# Reading a minibinder interface on an anti-sigma factor antagonist

The binder covers a surface where a helix of the target lies beside a stretch of strand, with nonpolar side chains between them and polar groups around the rim. The target is an anti-sigma factor antagonist from Spirochaetota, and the 72-residue minibinder meets it mainly through its own first and third helices. The structures and binding effects here are a prediction model's presumably reasonable guesses, and none is measured.

Target sequence: MATMHYIELIPSRETQARCDDCDDFTCRVNLRGNLGIDNAHETAVLLRALVNGGIRRFIINLENLIYVDSTGIGTIIRIKKDVIKANGELVLYNVPPKVNEVFELVNLKEFVKIFYSEHKALEYLRNGQSTPTSS

Starting binder sequence: MVTLEEIREKFKELIRSFYKDDFKEKGKELYEMFKEFDEDDPDYEEVEAMINIFLMWAQRYLEYREELRKRR

Backbone model:
């Protein structure tokens, strides 16, 4: 079975007029199977390449994630820090119950926002200017 | 010969070309730079990841273009 994470680009304006100068994509990262010692490094390398390639907005789909360990959690936190340092945003969504038990144990919600659906995650990023930080 | 910064810049160009006609050309340019990147460089792993991302997107790009044709 190919337990492949896969990565998609979503233009900021989906079906609007062609964006010849669109440098503003949202990256959907679909995690599958496990995230831990065996593959967390490779996952981090892929996402760091995207950050260094100019991607600033990430939605991480956990719907098909079965297992996460402390290495996987640490990787999520590190990637979030890298994205924030680049003035971006990274959120999670569709957290399965067993994975959520681990997230609660380490209080992951203090480091990254988590949504029940992709719609909510995209809505948050679309309304990123509605974040109540001082501007 | 090829530096990490040079290949990162090419990768940015590839990303910006995702929905454009020159996507495959930009990917080919990236691949040629990858072939000249030192396999013993500590950053080789990141460059290899760029190639894997391109290959993943090339497959999705073809699917996307086919969907657009069906809507027309």
């Amino acid at each position: 079975m190919a337990t492949m994470h896969y990565i998609e680009l979503i233009p900021s304006r989906e079906t609007q007029a062609r964006c010849d100068d669109c440098d503003d994509f949202t990256c959907r990262v679909n995690l599958r199977g496990n995230l831990g010692i065996d593959n967390a490094h490779e996952t981090a390398v892929l996402l760091r390449a995207l950050v260094n390639g100019g991607i600033r907005r990430f939605i991480i789909n956990l719907e098909n994630l079965i297992y996460v360990d402390s290495t996987g959690i640490g990787t999520i936190i590190r990637i979030k820090k890298d994205v924030i340092k680049a003035n971006g945003e990274l959120v999670l969504y569709n957290v399965p119950p067993k994975v959520n038990e681990v997230f609660e144990l380490v209080n992951l919600k203090e480091f990254v926002k988590i949504f029940y659906s992709e719609h909510k995650a995209l809505e948050y990023l679309r309304n990123g200017q509605s974040t109540p930080t001082s501007s | 010969m090829v530096t990490l910064e040079e290949i990162r810049e090419k990768f940015k160009e590839l990303i910006r070309s995702f929905y454009k006609d020159d996507f495959k050309e930009k990917g080919k340019e990236l691949y040629e730079m990858f072939k000249e990147f030192d396999e013993d460089d500590p950053d080789y792993e990141e460059v290899e990841a760029m190639i894997n991302i391109f290959l993943m997107w090339a497959q999705r790009y073809l699917e996307y273009r086919e969907e657009l044709r069906k809507r027309r």

Each variant is made from the best design so far, which I call the parent. Replacements are always in the binder.

## 1. E45V

Binder E45, in helix 3, hydrogen bonds to target H41 and rests against both that histidine and target V45. With E45V introduced, predicted affinity falls, so the starting design remains the parent.

The valine only grazes target V45, and the salt bridge from binder R60 to target E8 also disappears. A short, nonpolar side chain probably cannot replace glutamate's reach or its hydrogen bond.

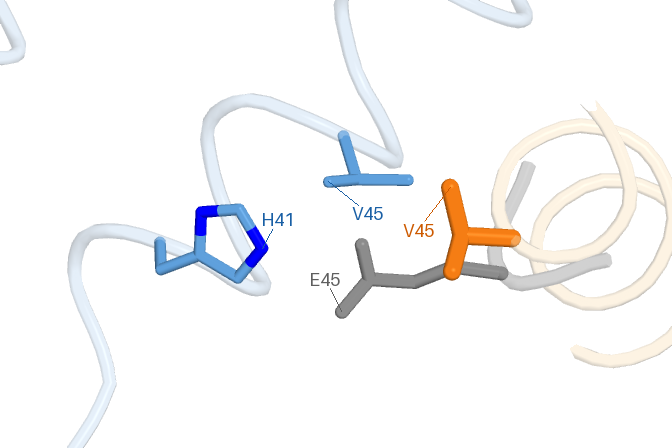
E45V beside target H41 and V45, with the old side chain in gray, the new one in orange and target residues in blue. In every panel, a dashed line is a polar contact in that particular model; the text counts only contacts that most of the models share.

## 2. R60E

Binder R60, farther along helix 3, forms a salt bridge with target E8. If R60E is introduced, the computed verdict for binding is essentially no change, and arginine stays.

The glutamate sits near the like charge of target E8, but it also contacts and hydrogen bonds to target Y6. That may offset the repulsion, or the original bridge may contribute little.

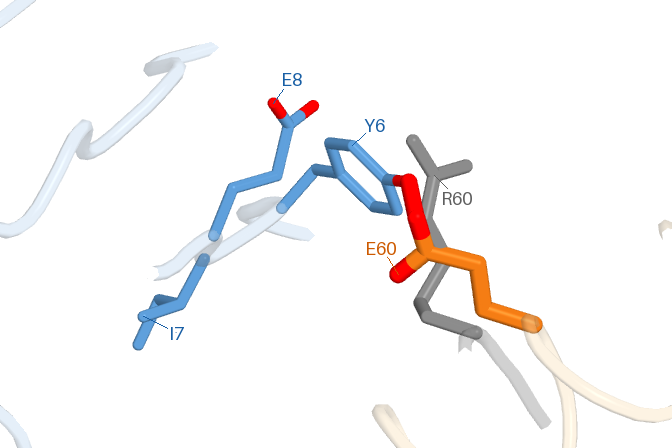
R60E with target Y6, I7 and E8.

## 3. F11Y, I15A and E46Y

In helix 1, binder F11 lies against target A49, L50 and G53, and binder I15 against target F25, G53 and I55. In helix 3, binder E46 touches target A49 and hydrogen bonds to target N52. Per the model, binding after these replacements moves sharply downward, and none is kept.

The variant has no reliably placed complex. Adding a hydroxyl, shrinking a nonpolar side chain and putting a ring at the rim could each do harm, but their effects cannot be separated here.

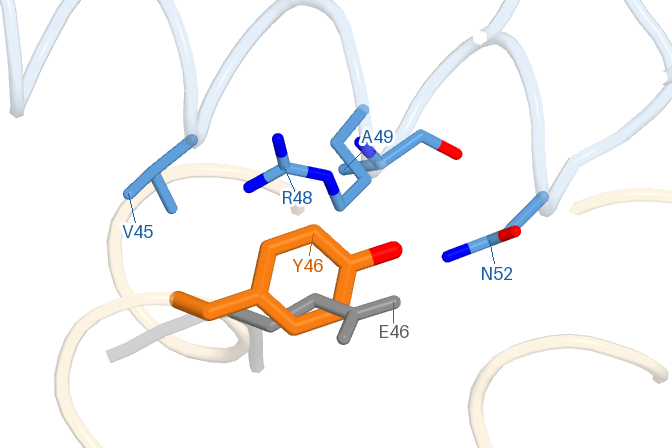
E46Y, with the variant laid onto the parent's pose, near target V45, R48, A49 and N52.

## 4. R8H

Binder R8, in helix 1, leans on target N52. In the prediction, the R8H variant seems to bind less strongly than the parent, so it is dropped.

Histidine still touches target N52, and the contacts do not explain the decline.

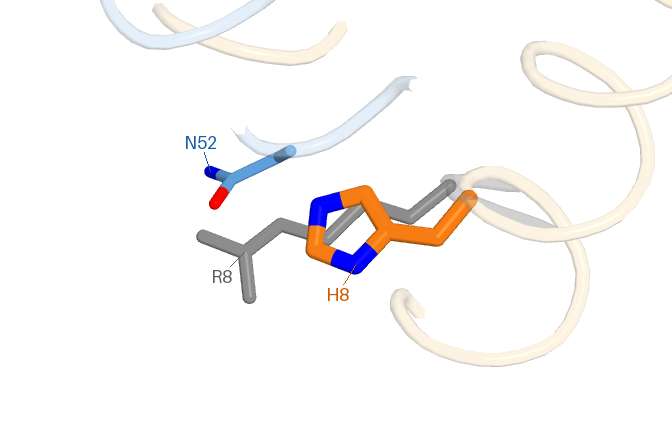
R8H next to target N52.

## 5. M50W

Binder M50, in helix 3, makes only glancing contact with target A49. The M50W replacement severely compromises predicted affinity, and methionine stays.

Tryptophan presses on target A49 and hydrogen bonds to its backbone. Elsewhere, binder A49 loses target V45, and binder R60 loses its bridge to target E8. The large ring may act as a wedge, gaining local contact at the expense of the wider fit.

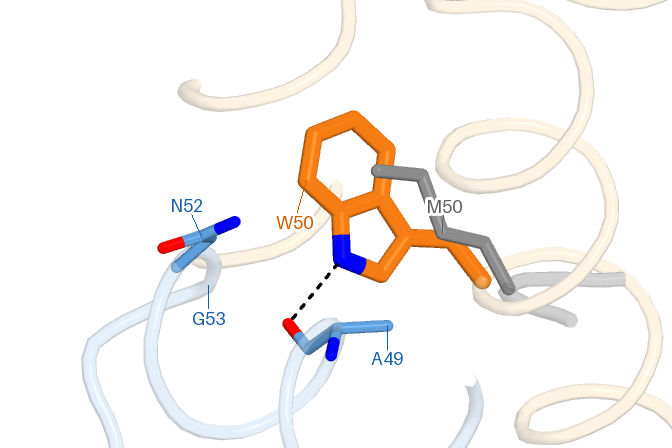
M50W with target A49, N52 and G53.

## 6. I53F

Binder I53, in helix 3, nestles against target L46 and L50. The binder bearing I53F is predicted to engage the target less tightly than the parent does, and is set aside.

Phenylalanine reaches target I7, L9 and L50 but leaves target L46. Although binder R60 gains target Y6, binder M56 loses target I7, and binder W57 loses target L9 and L50. The ring seems to take space its neighbors already use.

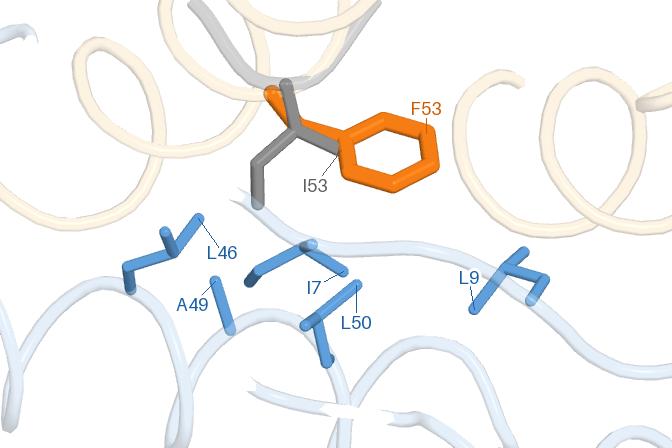
I53F among target I7, L9, L46, A49 and L50.

## 7. K20A

Binder K20 sits in a loop and has no persistent target contact. With K20A introduced, modelled affinity holds about steady, and the parent is unchanged.

Alanine makes no lasting contact either, which suggests this side chain matters little to the interface.

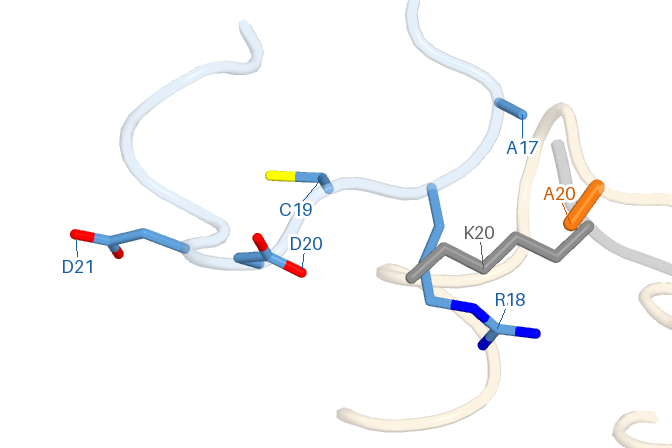
K20A and the target segment from A17 to D21.

## 8. E46W

Binder E46 touches target A49 and hydrogen bonds to target N52. If E46W is introduced, the predicted verdict is severe impairment, so glutamate stays.

Tryptophan lies against target V45 and R48 instead, without the hydrogen bond. This part of the rim probably suits a slim polar side chain better than a bulky ring.

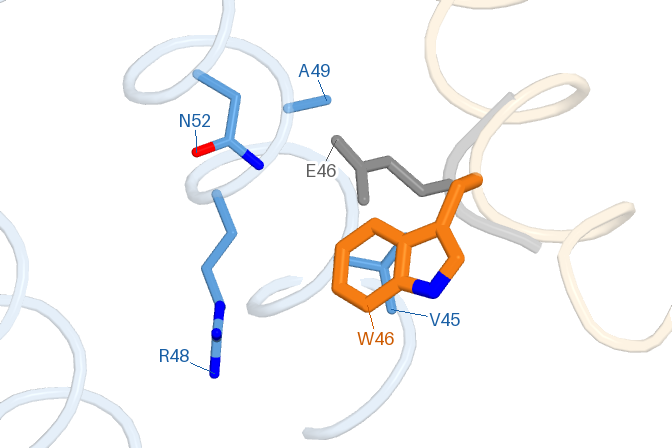
E46W with target V45, R48, A49 and N52.

## 9. F11E

Binder F11 covers target A49, L50 and G53 at the end of the target helix. Per the model, binding after F11E drops far below the parent's, and the replacement is discarded.

The model cannot settle on a placement for this variant. The likely problem is that a carboxylate must shed water to sit on a nonpolar patch that offers no compensating charge.

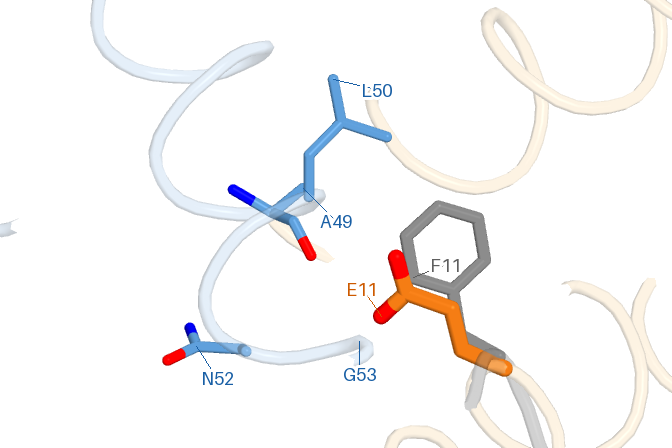
F11E with target A49, L50, N52 and G53.

## 10. M56F

Binder M56, in helix 3, lies along target Y6 and I7 on the strand. The M56F variant seems, as modelled, to bind about as strongly as the parent, and is not adopted.

Phenylalanine contacts target M4 instead, plausibly trading one nonpolar contact for another of similar value.

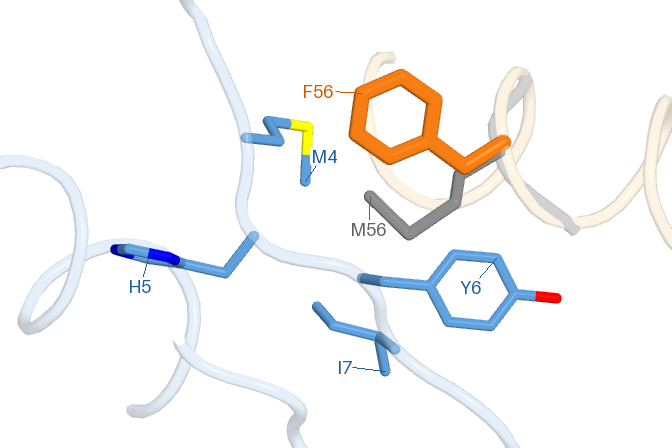
M56F with target M4, H5, Y6 and I7.

## 11. I15Q, R16K and F18V

All of these sit in helix 1. Binder I15 touches target F25, G53 and I55, binder R16 contacts target D23 and forms a salt bridge with it, and binder F18 meets target L9. Together the replacements greatly compromise computed affinity, so the parent stands.

No dependable bound arrangement emerges. A polar glutamine facing nonpolar residues is a reasonable suspect, but this variant alone cannot assign blame.

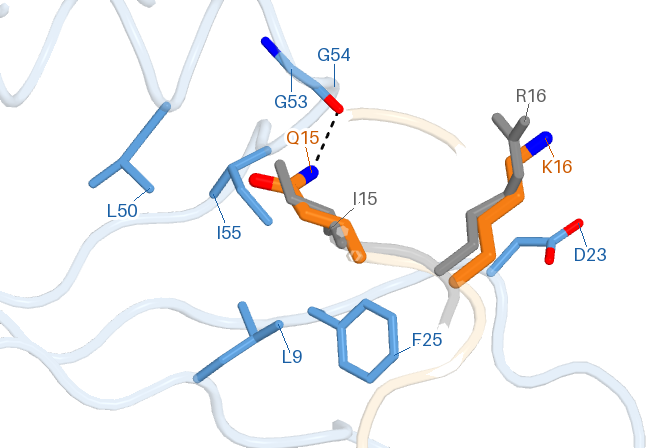
I15Q and R16K with target residues including D23, F25, G53 and I55.

## 12. A58K

Binder A58, in helix 3, has no consistent contact with the target. The binder bearing A58K is predicted to engage the target more tightly than the parent does. It becomes the new parent, so K58 carries forward.

Lysine has no steady target partner either, so its contacts do not explain the gain. An effect on overall charge or on the binder's own helix is possible.

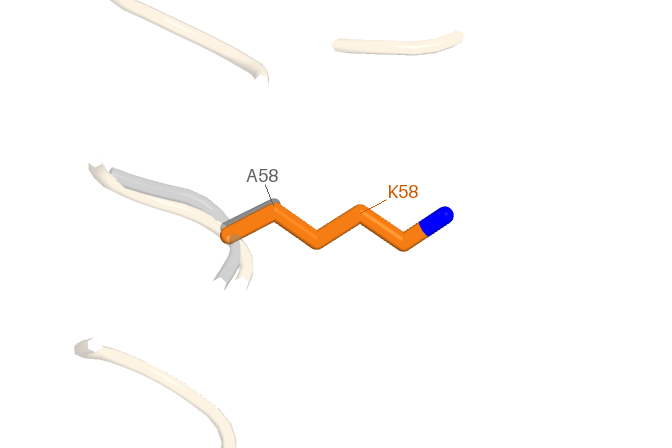
A58K, with no target residue close enough to be drawn.

## 13. R8F, E45R and R60W

Binder R8 touches target N52, binder E45 meets target V45 and hydrogen bonds to target H41, and binder R60 lies against target E8 in a salt bridge. With these replacements introduced, predicted affinity falls steeply, and the A58K parent stays.

Phenylalanine contacts target A49 and N52, arginine merely brushes target H41 and V45, and tryptophan finds no stable partner. Binder E46 also shifts to target V45, giving up target A49 and its hydrogen bond to target N52. The combined loss of polar interactions is a plausible cause, though no single replacement is isolated.

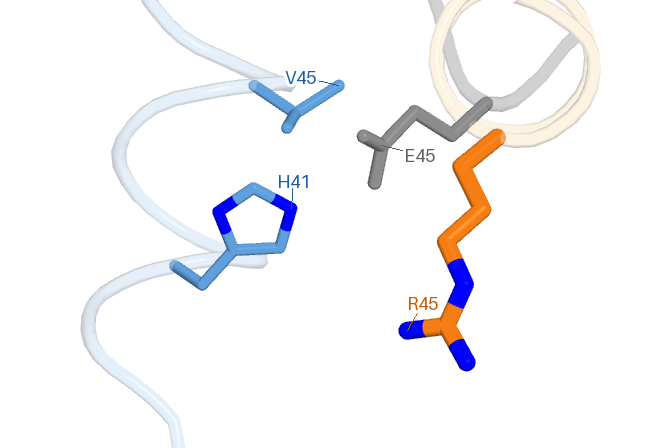
E45R with target H41 and V45.

## 14. E46Q, A49V and R60M

Along helix 3, binder E46 engages target A49 and N52, binder A49 fits against target V45 and L46, and binder R60 pairs with target E8. If these replacements are introduced, the expected result is much weaker binding, and all are dropped.

The predicted placement is too uncertain for contacts to be read. Valine may crowd a spot where the helices approach closely, but the removed charges could matter too.

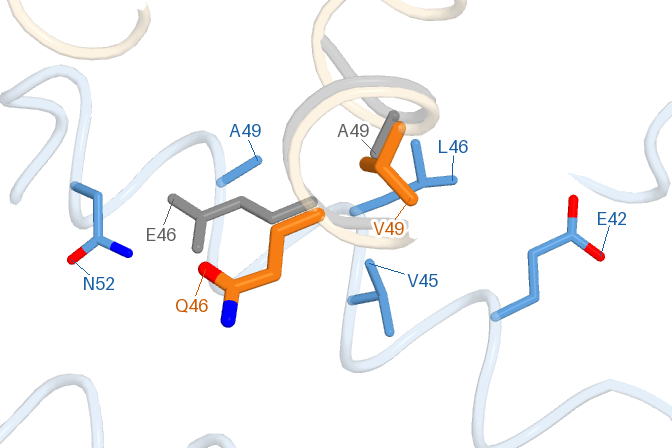
A49V and E46Q, with the variant laid onto the parent's pose, near target E42, V45, L46, A49 and N52.

## 15. M56L

In the parent, binder M56 still rests on target Y6 and I7. Per the model, binding after M56L moves downward, so methionine is retained.

Leucine only skims target H5. Phenylalanine also left the original contacts but reached target M4, so the difference may be that leucine is too short to find a substitute.

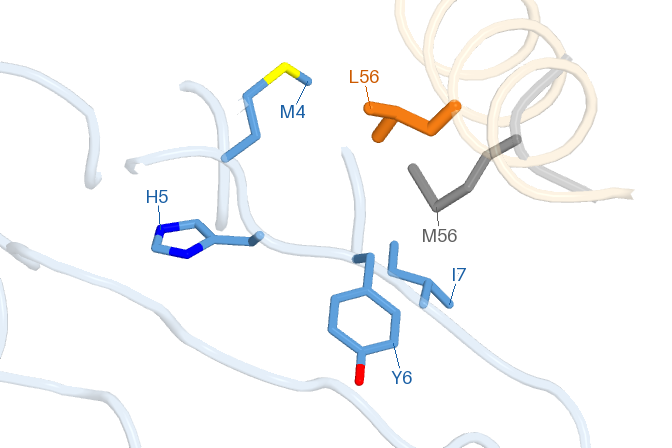
M56L with target M4, H5, Y6 and I7.

## 16. F18V, N52Y and R60Q

Binder F18 touches target L9, binder N52 in helix 3 has no regular target contact, and binder R60 bridges to target E8. This variant seems, in the prediction, to bind more strongly than the parent. It takes over as parent, adding all three replacements to A58K.

Valine contacts target L9 and F25, and tyrosine reaches target L46. Glutamine lies against target Y6 and hydrogen bonds to the backbone of target I7. Binder E45 and E46 also gain salt bridges to target R48.

Broader nonpolar coverage and the new polar interactions may both help, but no replacement can take individual credit. F18V is tolerated in this setting, which suggests it was not the sole problem in variant 11.

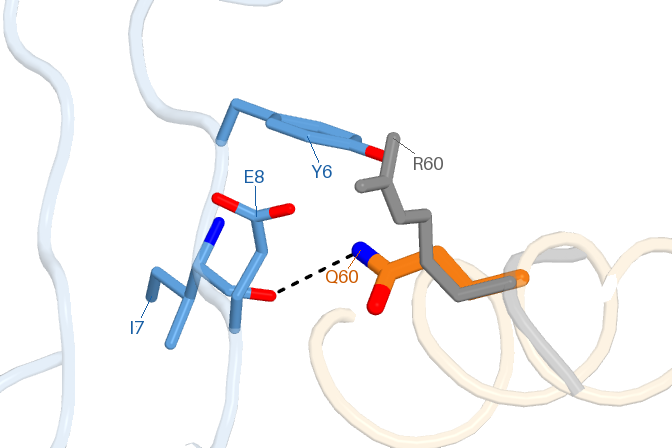
R60Q with target Y6, I7 and E8.

## 17. K12R

Binder K12, in helix 1, lies over target G53. The K12R replacement leaves predicted affinity about where it was, and lysine stays.

Arginine keeps that contact and adds a hydrogen bond to the backbone of target N52. Competition from water at the rim may leave that bond with little net value.

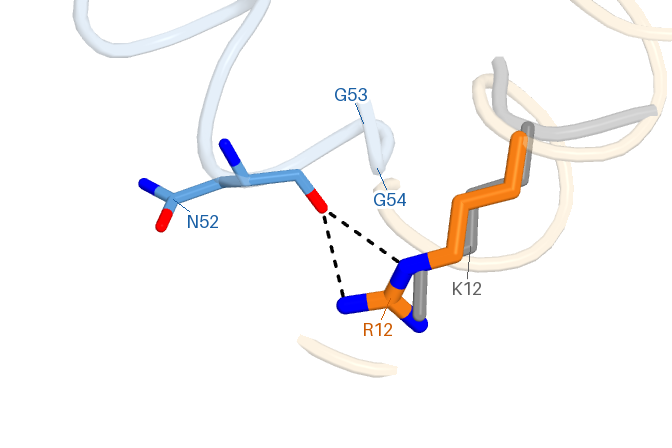
K12R with target N52, G53 and G54.

## 18. I15Q

Binder I15 sits against target F25, G53 and I55. The binder bearing I15Q is predicted to engage the target far less tightly than the parent does, and is rejected.

Of those partners, glutamine retains only target I55. Binder Q60 gains a hydrogen bond to the backbone of target L9, but binder F11 loses target A49, binder W57 loses side-chain packing with target I7, and binder E45 loses its bridge to target R48. A polar amide here apparently unsettles both helices, which also fits the poor prediction for variant 11.

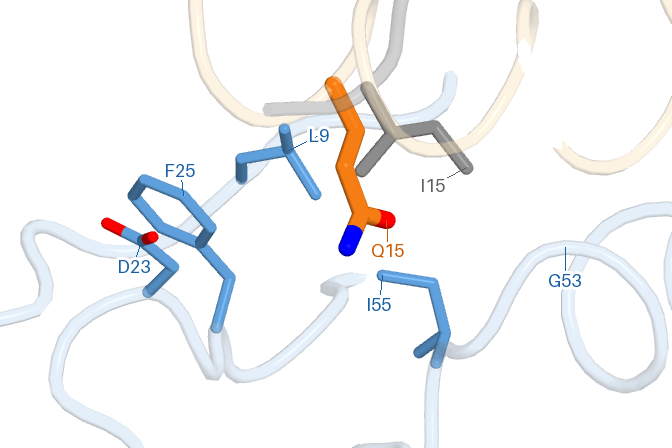
I15Q with target L9, D23, F25, G53 and I55.

## What this target wants from a binder

The best design is variant 16, which carries F18V, N52Y, A58K and R60Q. It is predicted to bind far better than the starting design, and its interface is modelled with confidence.

Final binder sequence: MVTLEEIREKFKELIRSVYKDDFKEKGKELYEMFKEFDEDDPDYEEVEAMIYIFLMWKQQYLEYREELRKRR

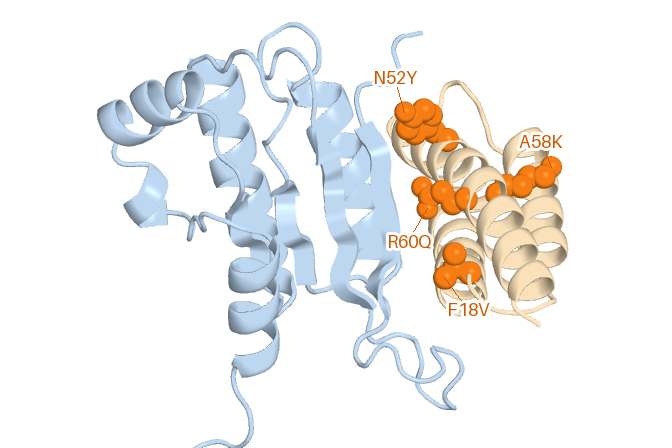
The final complex, with the target in pale blue, the binder in pale orange and side chains that differ from the start as orange spheres.

The predictions favor a nonpolar center, with binder F11 over target A49, L50 and G53, binder I15 against target F25 and I55, and binder I53 on target L46 and L50. Binder position 56 appears to need a nonpolar side chain with reach, such as methionine or phenylalanine. Binder Y19 and W57 hydrogen bond to the target strand's backbone, although neither is tested by replacement.

At the rim, the predictions favor keeping binder R8, along with binder E45 and E46 facing target H41, R48 and N52. Binder V18, Y52 and Q60 are favored as a set, and binder K58 is favored without a direct contact. A salt bridge to target E8 appears dispensable.

They argue against charged or polar replacements at binder positions 11 and 15, and against bulky rings at binder positions 46, 50 and 53. Check any new contact against what the rest of the interface gives up to accommodate it.